Target, a STAS/SEC14 domain-containing protein from Pseudodesulfovibrio sp. zrk46: MAVSINFIDKGTYVIAEPDGTISSHEEMTAYAKDIIRGAARLDRKKVLIRGQNITMQLSAYDTIAFAETMDEISLALGGYRIAVVTAEQSAKSRSMIETALVNRSVEYRVCTSEECALGWLRLD

Starting binder, a 125-residue nanobody: QVQLVESGGGVVQTGDSLMLSCTVSGHTSRTLDLGWFRQTPRKQREFVAAIQLIIDDEIYGNSVKGRFTVSRDNAKNMVYLRMNSLKPEDTAVYFCAVSTKPGGSVRNPDDYDYWGQGTQVTVSS

Co-folded model of the target and the binder:
């Protein structure tokens, strides 16, 4: 597994702390499913992902593989509300994922602060 | 267009094991969760166990965790519930169910679209 994830149950939401590198669309799908597996086992529908220790090494120009990956990931994320905290320099690269998931009706937000993420998770 | 038929219920003694089967027939465009619930005459349906197909994971109710195992055989369109160390409190009608809608709770019976008719399990003292 290229990514390890620590989960912290906050009672009304769960914090996920992934660490590692995602270097394929298969790894991205597995990562998304691991996030949801942890949330589902804790019976939580709101997830704050501390994404600052995740490195993404995916080609954005393989648009067919990306779209298929987002289709599959969106099924796993259905019914969850998710905020990802990322470093400012990574926000633009992560916004392509946000756009793709929001276009698939996933409640997903990229934030550069935990305050943004907590606000998003409370507004439902 | 999904039909569910449970089998394998019966009368057993405390401490016995029993395996329930659920035949899932018909076709839907997407099955997301395969659940087992149980009900006694004066209570609401209680969540027992489920398989979440999209993420390939199993969830158990607290009263059965460690004693029951849910599984499936996709080639035969079968869902199983293996029940070990049965107690009189496990006496109930057991139902299998299918959810086709994303966003539901696997533990909430209201989020399941298709239900079997149920099979009785009775555990004697």
């Amino acid at each position: 597994m290229a990514v390890s994830i620590n989960f912290i149950d906050k009672g009304t939401y769960v914090i996920a702390e992934p660490d590692g590198t995602i270097s394929s669309h298969e790894e991205m799908t597995a990562y998304a499913k691991d996030i949801i597996r942890g949330a589902a086992r804790l019976d939580r529908k709101k997830v704050l992902i501390r994404g600052q220790n995740i490195t993404m090494q995916l080609s954005a120009y393989d648009t067919i593989a990306f779209a298929e990956t987002m289709d599959e990931i969106s099924l796993a994320l259905g019914g969850y509300r998710i905020a990802v905290v990322t470093a400012e320099q990574s926000a633009k690269s992560r916004s392509m994922i946000e756009t793709a998931l929001v276009n698939r009706s996933v409640e997903y937000r990229v934030c550069t602060s935990e305050e943004c993420a907590l606000g998003w998770l409370r507004l439902d | 267009q999904v039909q569910l038929v449970e089998s394998g219920g019966g009368v057993v003694q405390t401490g016995d094991s029993l395996m329930l089967s659920c035949t899932v027939s018909g076709h839907t465009s997407r099955t997301l969760d395969l659940g087992w619930f149980r009900q006694t005459p004066r209570k609401q349906r209680e969540f027992v166990a489920a398989i979440q197909l999209i993420i390939d994971d199993e969830i158990y109710g607290n009263s059965v965790k460690g004693r029951f195992t849910v599984s499936r055989d996709n080639a035969k369109n079968m869902v199983y519930l293996r029940m070990n160390s049965l107690k009189p409190e496990d006496t109930a009608v057991y139902f299998c169910a299918v959810s086709t809608k994303p966003g539901g709770s696997v533990r909430n019976p209201d989020d399941y679209d298709y239900w079997g008719q149920g099979t009785q399990v009775t555990v004697s003292s």

The site has two parts. One target helix presents Lys33, Ile36, Arg37, Ala40 and Arg41, followed by loop residues Asp43 and Lys45. Another presents Glu72, Leu75 and Ala76, followed by loop residues Gly78 and Gly79.

The binder initially meets the helices with Arg30 from CDR1 and Ile54, Ile55, Asp57 and Ile59 from CDR2, while CDR3 reaches the loops through Gly103, Gly104 and Arg107. Numbering is sequential along each chain and follows no antibody scheme.

All structures and binding outcomes here are computed, and none is measured. Each variant is made from, and compared with, the incumbent, the best design so far.

## Ile54Glu

Is binding to the target enhanced by the Ile54Glu variant?

Result: No, predicted binding is greatly diminished. In CDR2, Ile54 rests against target Leu75 and Ala76 and makes a backbone hydrogen bond to target Lys33. With glutamate, the binder cannot be placed reliably. A charged group probably suits this nonpolar patch poorly.

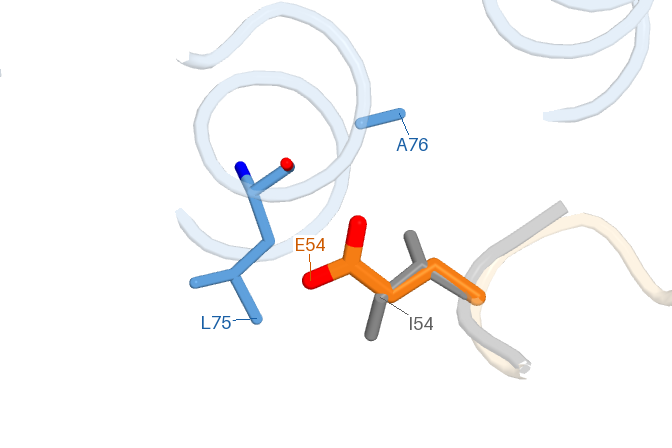
Ile54Glu is overlaid on the earlier pose, with the old side chain gray, the new one orange, and target Leu75 and Ala76 blue. In every panel, a dashed line is a polar contact in that particular model; the description keeps to bonds found in a majority of the models.

## Gly103Asn

What is the call on Gly103Asn: keep, cut, or indifferent?

Result: Cut; modelled binding worsens. Gly103 in CDR3 forms a backbone-to-backbone hydrogen bond with target Gly78, whereas asparagine only grazes target Lys45, Gly78 and Gly79. The binder shifts, and its Arg30 leaves target Leu75. A side chain here may hinder the close approach of the two loops.

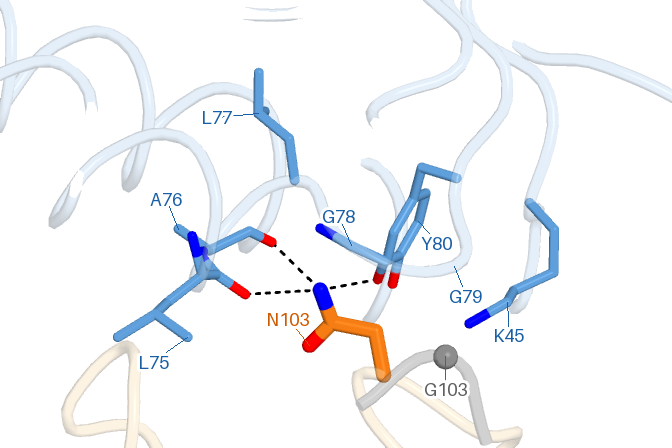
Gly103Asn is shown near target Lys45, Leu75, Gly78 and Gly79.

## Ile55Tyr

Does Ile55Tyr disrupt the binder's association with the target?

Result: Yes, predicted association is severely disrupted. Ile55 nestles among target Lys33, Ile36 and Arg37, and its backbone hydrogen-bonds to that arginine. The tyrosine variant has no dependable pose, perhaps because the ring is too large for this niche.

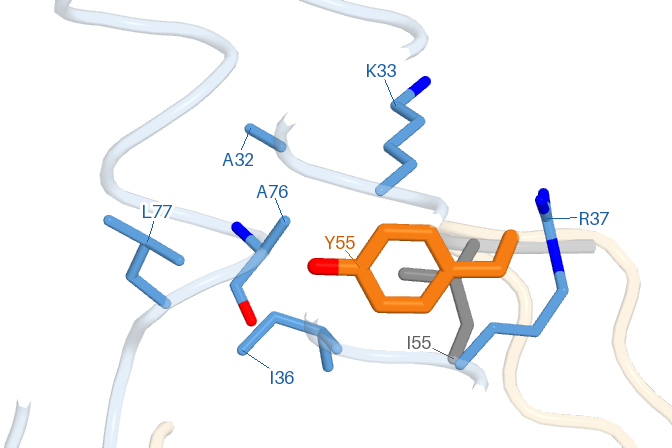
Ile55Tyr is overlaid on the earlier pose beside target Lys33, Ile36 and Arg37.

## Thr31Ile/Asp57Phe/Thr100Leu

Does Thr31Ile/Asp57Phe/Thr100Leu help or hurt?

Result: It hurts predicted binding badly. Neither threonine has a steady target contact, but Asp57 lies against target Arg37 and forms a salt bridge with target Arg41. Phenylalanine cannot make that bridge, and no convincing complex emerges. Any of the three substitutions could be responsible.

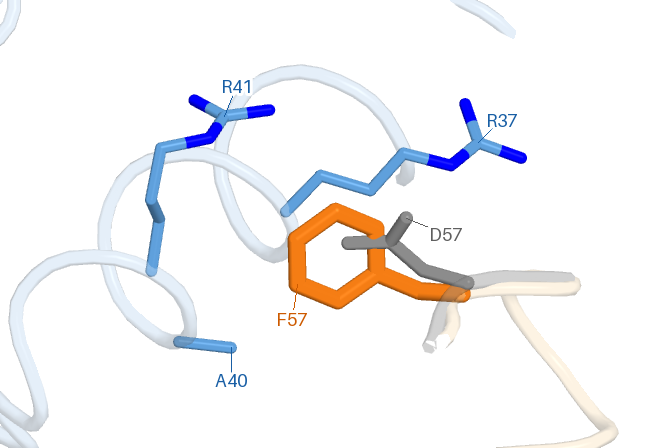
Asp57Phe appears with target Arg37, Ala40 and Arg41.

## Asp57Gly/Pro102Asp/Ser105Thr

Does Asp57Gly/Pro102Asp/Ser105Thr undermine what the incumbent already does well?

Result: Yes, it greatly undermines computed binding. Glycine removes the side chain that meets target Arg37 and Arg41. In CDR3, Pro102 only brushes target Gly78, and Ser105 skims target Asp43 and Lys45. The variant's placement is uncertain, and the three effects cannot be separated.

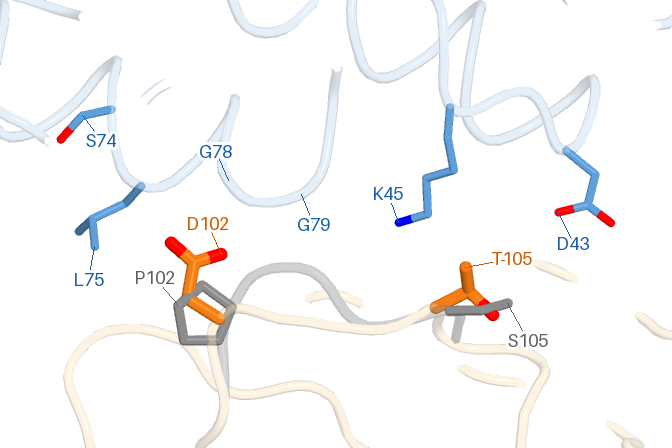
Pro102Asp/Ser105Thr is overlaid on the earlier pose near target Asp43, Lys45, Leu75 and Gly78.

## Arg107Asn

Does Arg107Asn enhance binding to the target?

Result: No, expected binding is sharply diminished. Arg107 in CDR3 hydrogen-bonds to the backbone of target Ala40 and lies against target Asp43, forming a salt bridge. Asparagine yields no trustworthy pose, plausibly because it lacks both the reach and the charge.

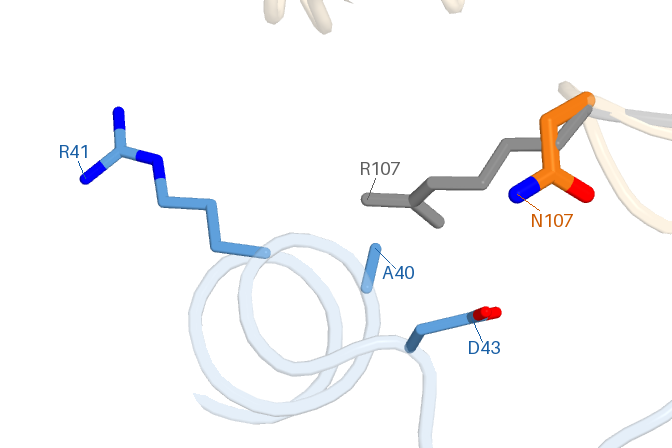
Arg107Asn is overlaid on the earlier pose with target Ala40, Arg41 and Asp43.

## Ser105Leu

Keep, cut, or indifferent: where does Ser105Leu fall?

Result: Indifferent; predicted binding is about flat. Leucine turns a glancing CDR3 contact with target Lys45 into packing. Binder Arg30 trades target Leu75 for a salt bridge with target Glu72, which binder Ile54 now also touches. These rearrangements bring no clear gain, so the starting design remains the incumbent.

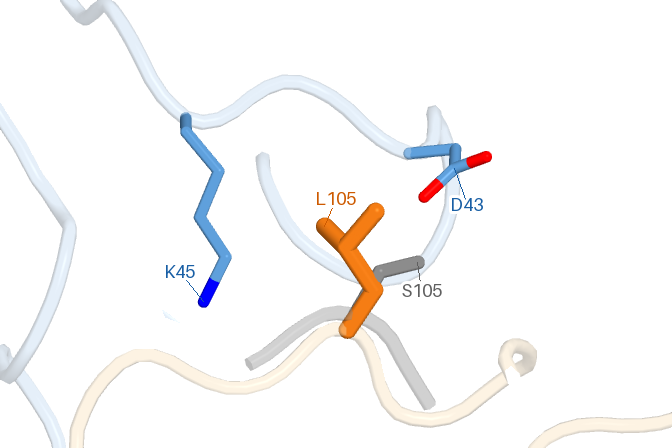
Ser105Leu is shown beside target Asp43 and Lys45.

## Leu53Thr/Asp57Val/Ile59Leu

Does Leu53Thr/Asp57Val/Ile59Leu disrupt association with the target?

Result: No, predicted association is promoted, and this variant becomes the incumbent. Val57 gives up the salt bridge but packs against target Arg37 and Arg41. Leu59 keeps the contact with target Arg41 and adds target Ala40. Position 53 has no steady contact before or after.

Elsewhere, binder Ile54 gains target Glu72 while losing target Leu75 and its hydrogen bond to target Lys33, and binder Gly103 loses its bond to target Gly78. Arginine has a hydrocarbon stem beneath its charged tip, so aliphatic packing may explain the gain, although no single substitution can be credited.

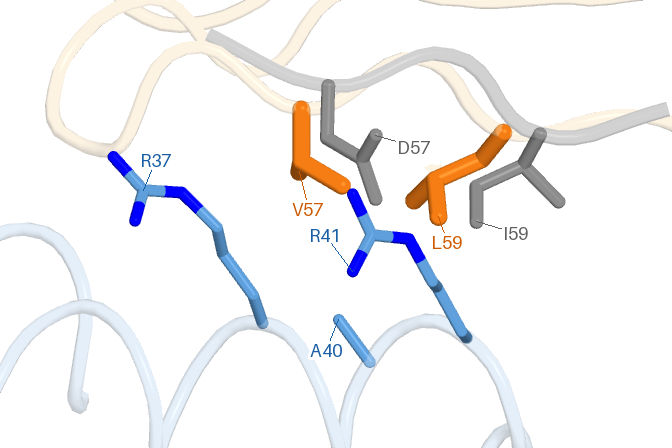
Asp57Val/Ile59Leu appears with target Arg37, Ala40 and Arg41.

## Val57Asp

Does Val57Asp undermine the incumbent's hold on the target?

Result: Yes, the modelled hold is severely undermined. Restoring aspartate in place of the valine that lies on target Arg37 and Arg41 leaves no reliable pose. Valine therefore matters alongside binder Thr53 and Leu59. Since the starting design accommodates aspartate, the preference seems to depend on these neighbours.

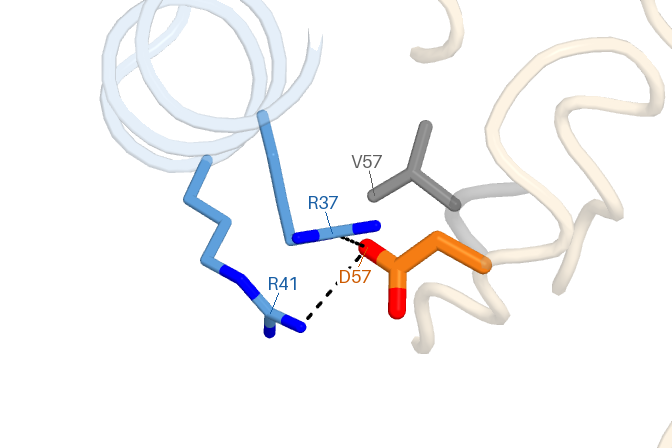
Val57Asp is shown with target Arg37 and Arg41.

## Ile55Met

Does Ile55Met help or hurt?

Result: It hurts, with a large fall in predicted binding. Isoleucine fits against target Lys33, Ile36 and Arg37, while the methionine variant cannot be positioned with confidence. Both residues are hydrophobic, which suggests that the compact, branched shape matters too.

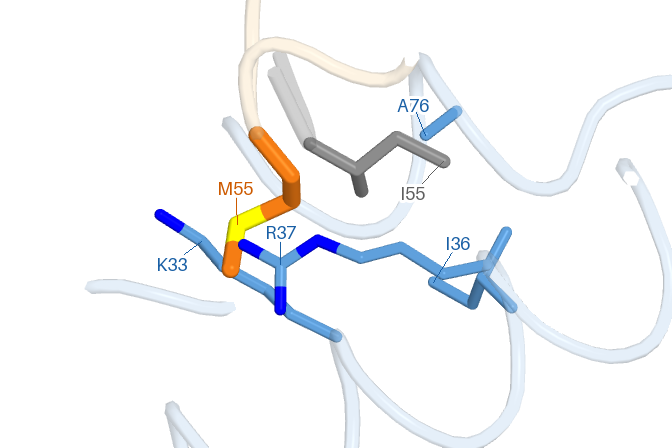
Ile55Met is overlaid on the earlier pose among target Lys33, Ile36, Arg37 and Ala76.

## Asp56Gly

Is binding enhanced by the Asp56Gly variant?

Result: No, computed binding is much diminished. Asp56 only grazes target Arg37, and glycine has no steady contact, yet the binder moves. Its Ile54 loses target Glu72, its Ile55 loses the hydrogen bond to target Arg37, and its Leu59 leaves target Ala40.

A new salt bridge from binder Asp33 to target Lys45 does not compensate, nor does packing of binder Val57 and Pro102 against target Ala40 and Gly79, respectively. Glycine may make CDR2 too flexible.

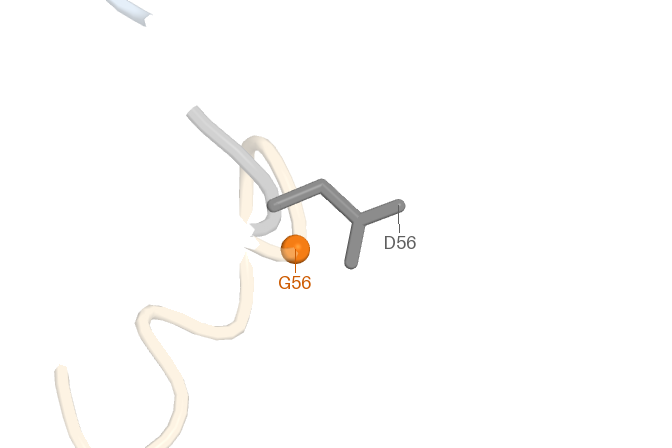
Asp56Gly is shown with the old binder overlaid on the new pose and no target residue close enough to draw.

## Leu32Lys/Pro102Gly/Gly103Asp

What is the call on Leu32Lys/Pro102Gly/Gly103Asp: keep, cut, or indifferent?

Result: Cut; predicted binding worsens. In the incumbent, Pro102 rests on target Leu75 and Leu32 brushes it. Lys32 makes no steady contact, Gly102 exchanges that packing for a backbone-to-backbone hydrogen bond with target Ala76, and position 103 still touches only lightly. Binder Ile54 regains target Leu75. Losing proline's packing and rigidity may contribute, but this variant does not isolate it.

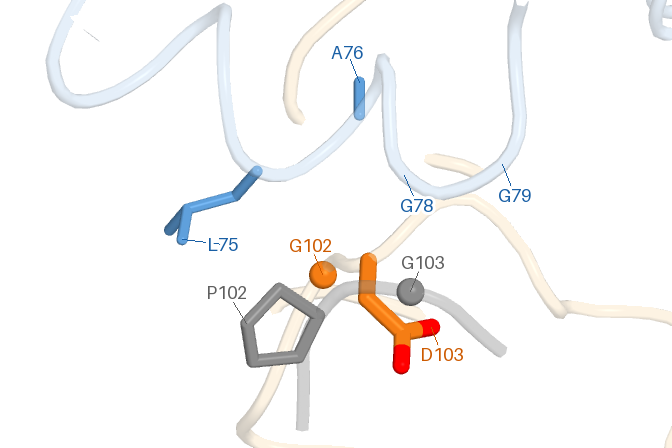
Pro102Gly/Gly103Asp appears near target Leu75, Ala76, Gly78 and Gly79.

## Leu59Trp

Does Leu59Trp disrupt the binder's association with the target?

Result: Yes, modelled association is heavily disrupted. Leu59 sits against target Ala40 and Arg41, and with tryptophan no credible arrangement is found. The double ring is probably too bulky to lie against the helix in the same way.

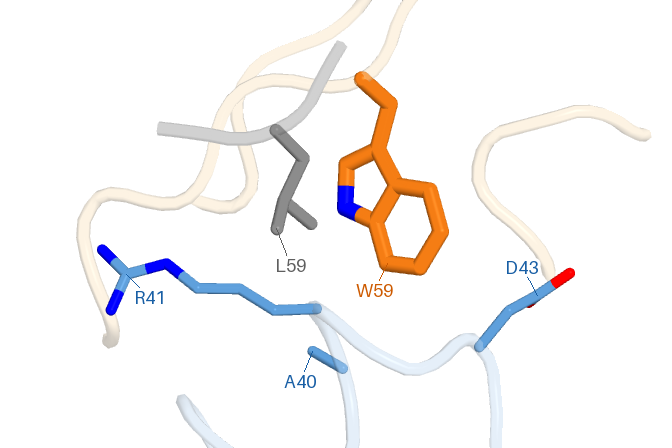
Leu59Trp is shown beside target Ala40, Arg41 and Asp43.

## Arg107Tyr

Does Arg107Tyr help or hurt?

Result: It hurts predicted binding. Tyrosine preserves the hydrogen bond to the backbone of target Ala40 and the packing against target Asp43, but the salt bridge goes. Binder Ile54 picks up target Leu75. Together with the larger setback from asparagine in the earlier design, this suggests that reach and positive charge both count.

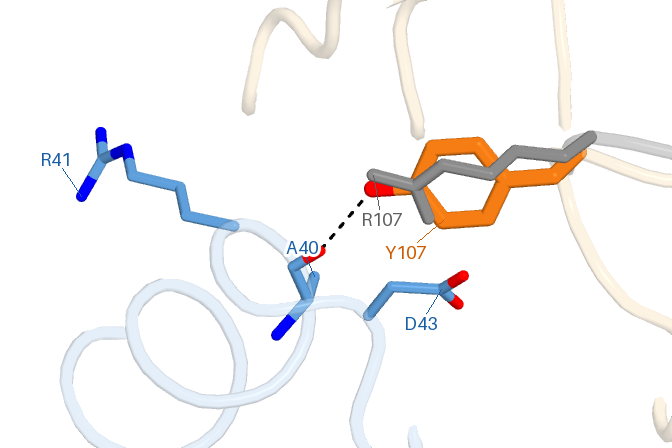
Arg107Tyr appears with target Ala40, Arg41 and Asp43.

## Val57Phe/Leu59Ile/Pro102Gly

Does Val57Phe/Leu59Ile/Pro102Gly undermine what the incumbent does well?

Result: Yes, it strongly undermines expected binding. Three packing residues change together: Val57 and Leu59, which cover target Arg37, Ala40 and Arg41, and Pro102, which meets target Leu75. The resulting complex is too uncertain to read contacts from, and no one substitution can be blamed.

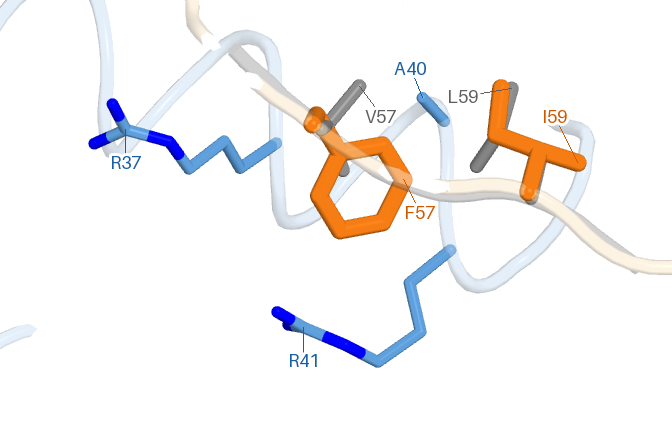
Val57Phe/Leu59Ile is shown with target Arg37, Ala40 and Arg41.

## Asp33Ser

Is binding to the target enhanced by Asp33Ser?

Result: Yes, predicted binding is enhanced, and this variant becomes the incumbent. Neither aspartate nor serine at this CDR1 position touches the target steadily, so the contacts do not explain the gain. Removing a negative charge might act indirectly on the binder's loops.

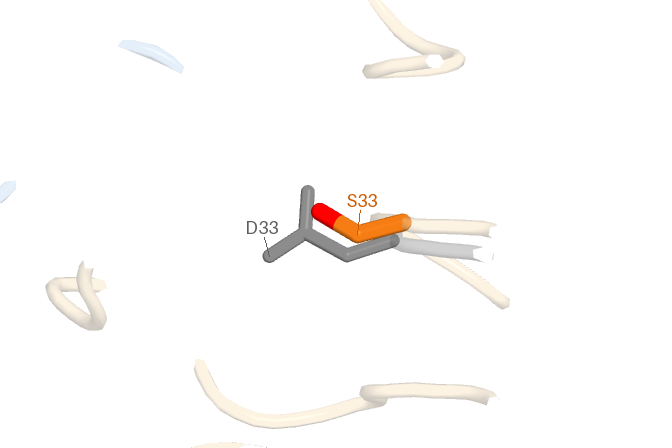
Asp33Ser is shown with no target residue near enough to draw.

## Ile54Tyr

Keep, cut, or indifferent: where does Ile54Tyr fall?

Result: Cut; computed binding worsens greatly. Tyrosine retains target Glu72 and Ala76, loses target Leu75 and adds target Lys33 and Ile73. Meanwhile, binder Leu59 comes away from target Ala40 and Arg41, and binder Arg107 loses its hydrogen bond to target Ala40. The larger ring seems to gain local contacts at the expense of the rest of the interface.

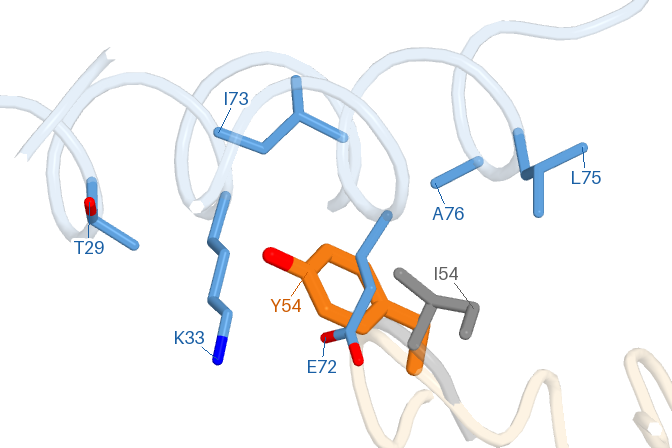
Ile54Tyr appears among target Lys33, Glu72, Ile73, Leu75 and Ala76.

## Ile55Glu

Does Ile55Glu disrupt association with the target?

Result: Yes, predicted association is badly disrupted. Glutamate still touches target Lys33 and Arg37 and forms a salt bridge with the arginine, but loses target Ile36 and the backbone hydrogen bond. The binder repositions, bringing its Gln52 onto target Ala40 and Lys45, while its Ile54, Leu59 and Pro102 lose target Glu72, Ala40 and Leu75, respectively. Charge pairing apparently cannot replace isoleucine's fit.

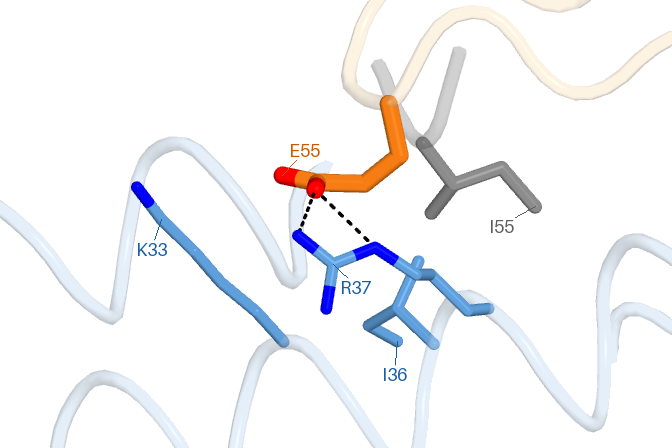
Ile55Glu is shown by target Lys33, Ile36 and Arg37, with the old binder overlaid on the new pose.

## What does this target want from a binder?

The best design carries Asp33Ser/Leu53Thr/Asp57Val/Ile59Leu. It is predicted to bind far better than the start, with moderate confidence in its interface.

Final sequence: QVQLVESGGGVVQTGDSLMLSCTVSGHTSRTLSLGWFRQTPRKQREFVAAIQTIIDVELYGNSVKGRFTVSRDNAKNMVYLRMNSLKPEDTAVYFCAVSTKPGGSVRNPDDYDYWGQGTQVTVSS

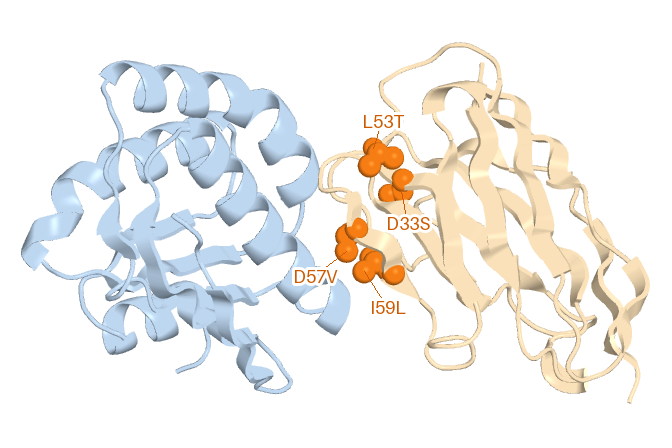
The whole final complex shows the target in pale blue, the binder in pale orange, and side chains that differ from the start as orange spheres.

The predictions favor compact, branched, nonpolar side chains in CDR2, even against a positively charged helix. Binder Ile54 covers target Glu72, Leu75 and Ala76, and binder Ile55 fits among target Lys33, Ile36 and Arg37. Binder Val57 and Leu59 continue the packing across target Arg37, Ala40 and Arg41.

In CDR3, they favor the long, positive Arg107, which engages target Asp43 and the backbone of target Ala40. The final model also has binder Leu32 and Pro102 on target Leu75 and binder Arg30 paired with target Glu72, though none of these three is tested alone. Away from the main contacts, the binder fares better with Ser33 than aspartate, Asp56 than glycine, and Gly103 than asparagine.

The predictions argue against aromatic bulk at binder positions 54, 55 and 59, methionine at 55, and loss of the charge at 107. They also disfavor acidic residues at 54 and 55, and at 57 once Thr53 and Leu59 are present. Along these helices, a close aliphatic fit appears to be worth more than an added salt bridge.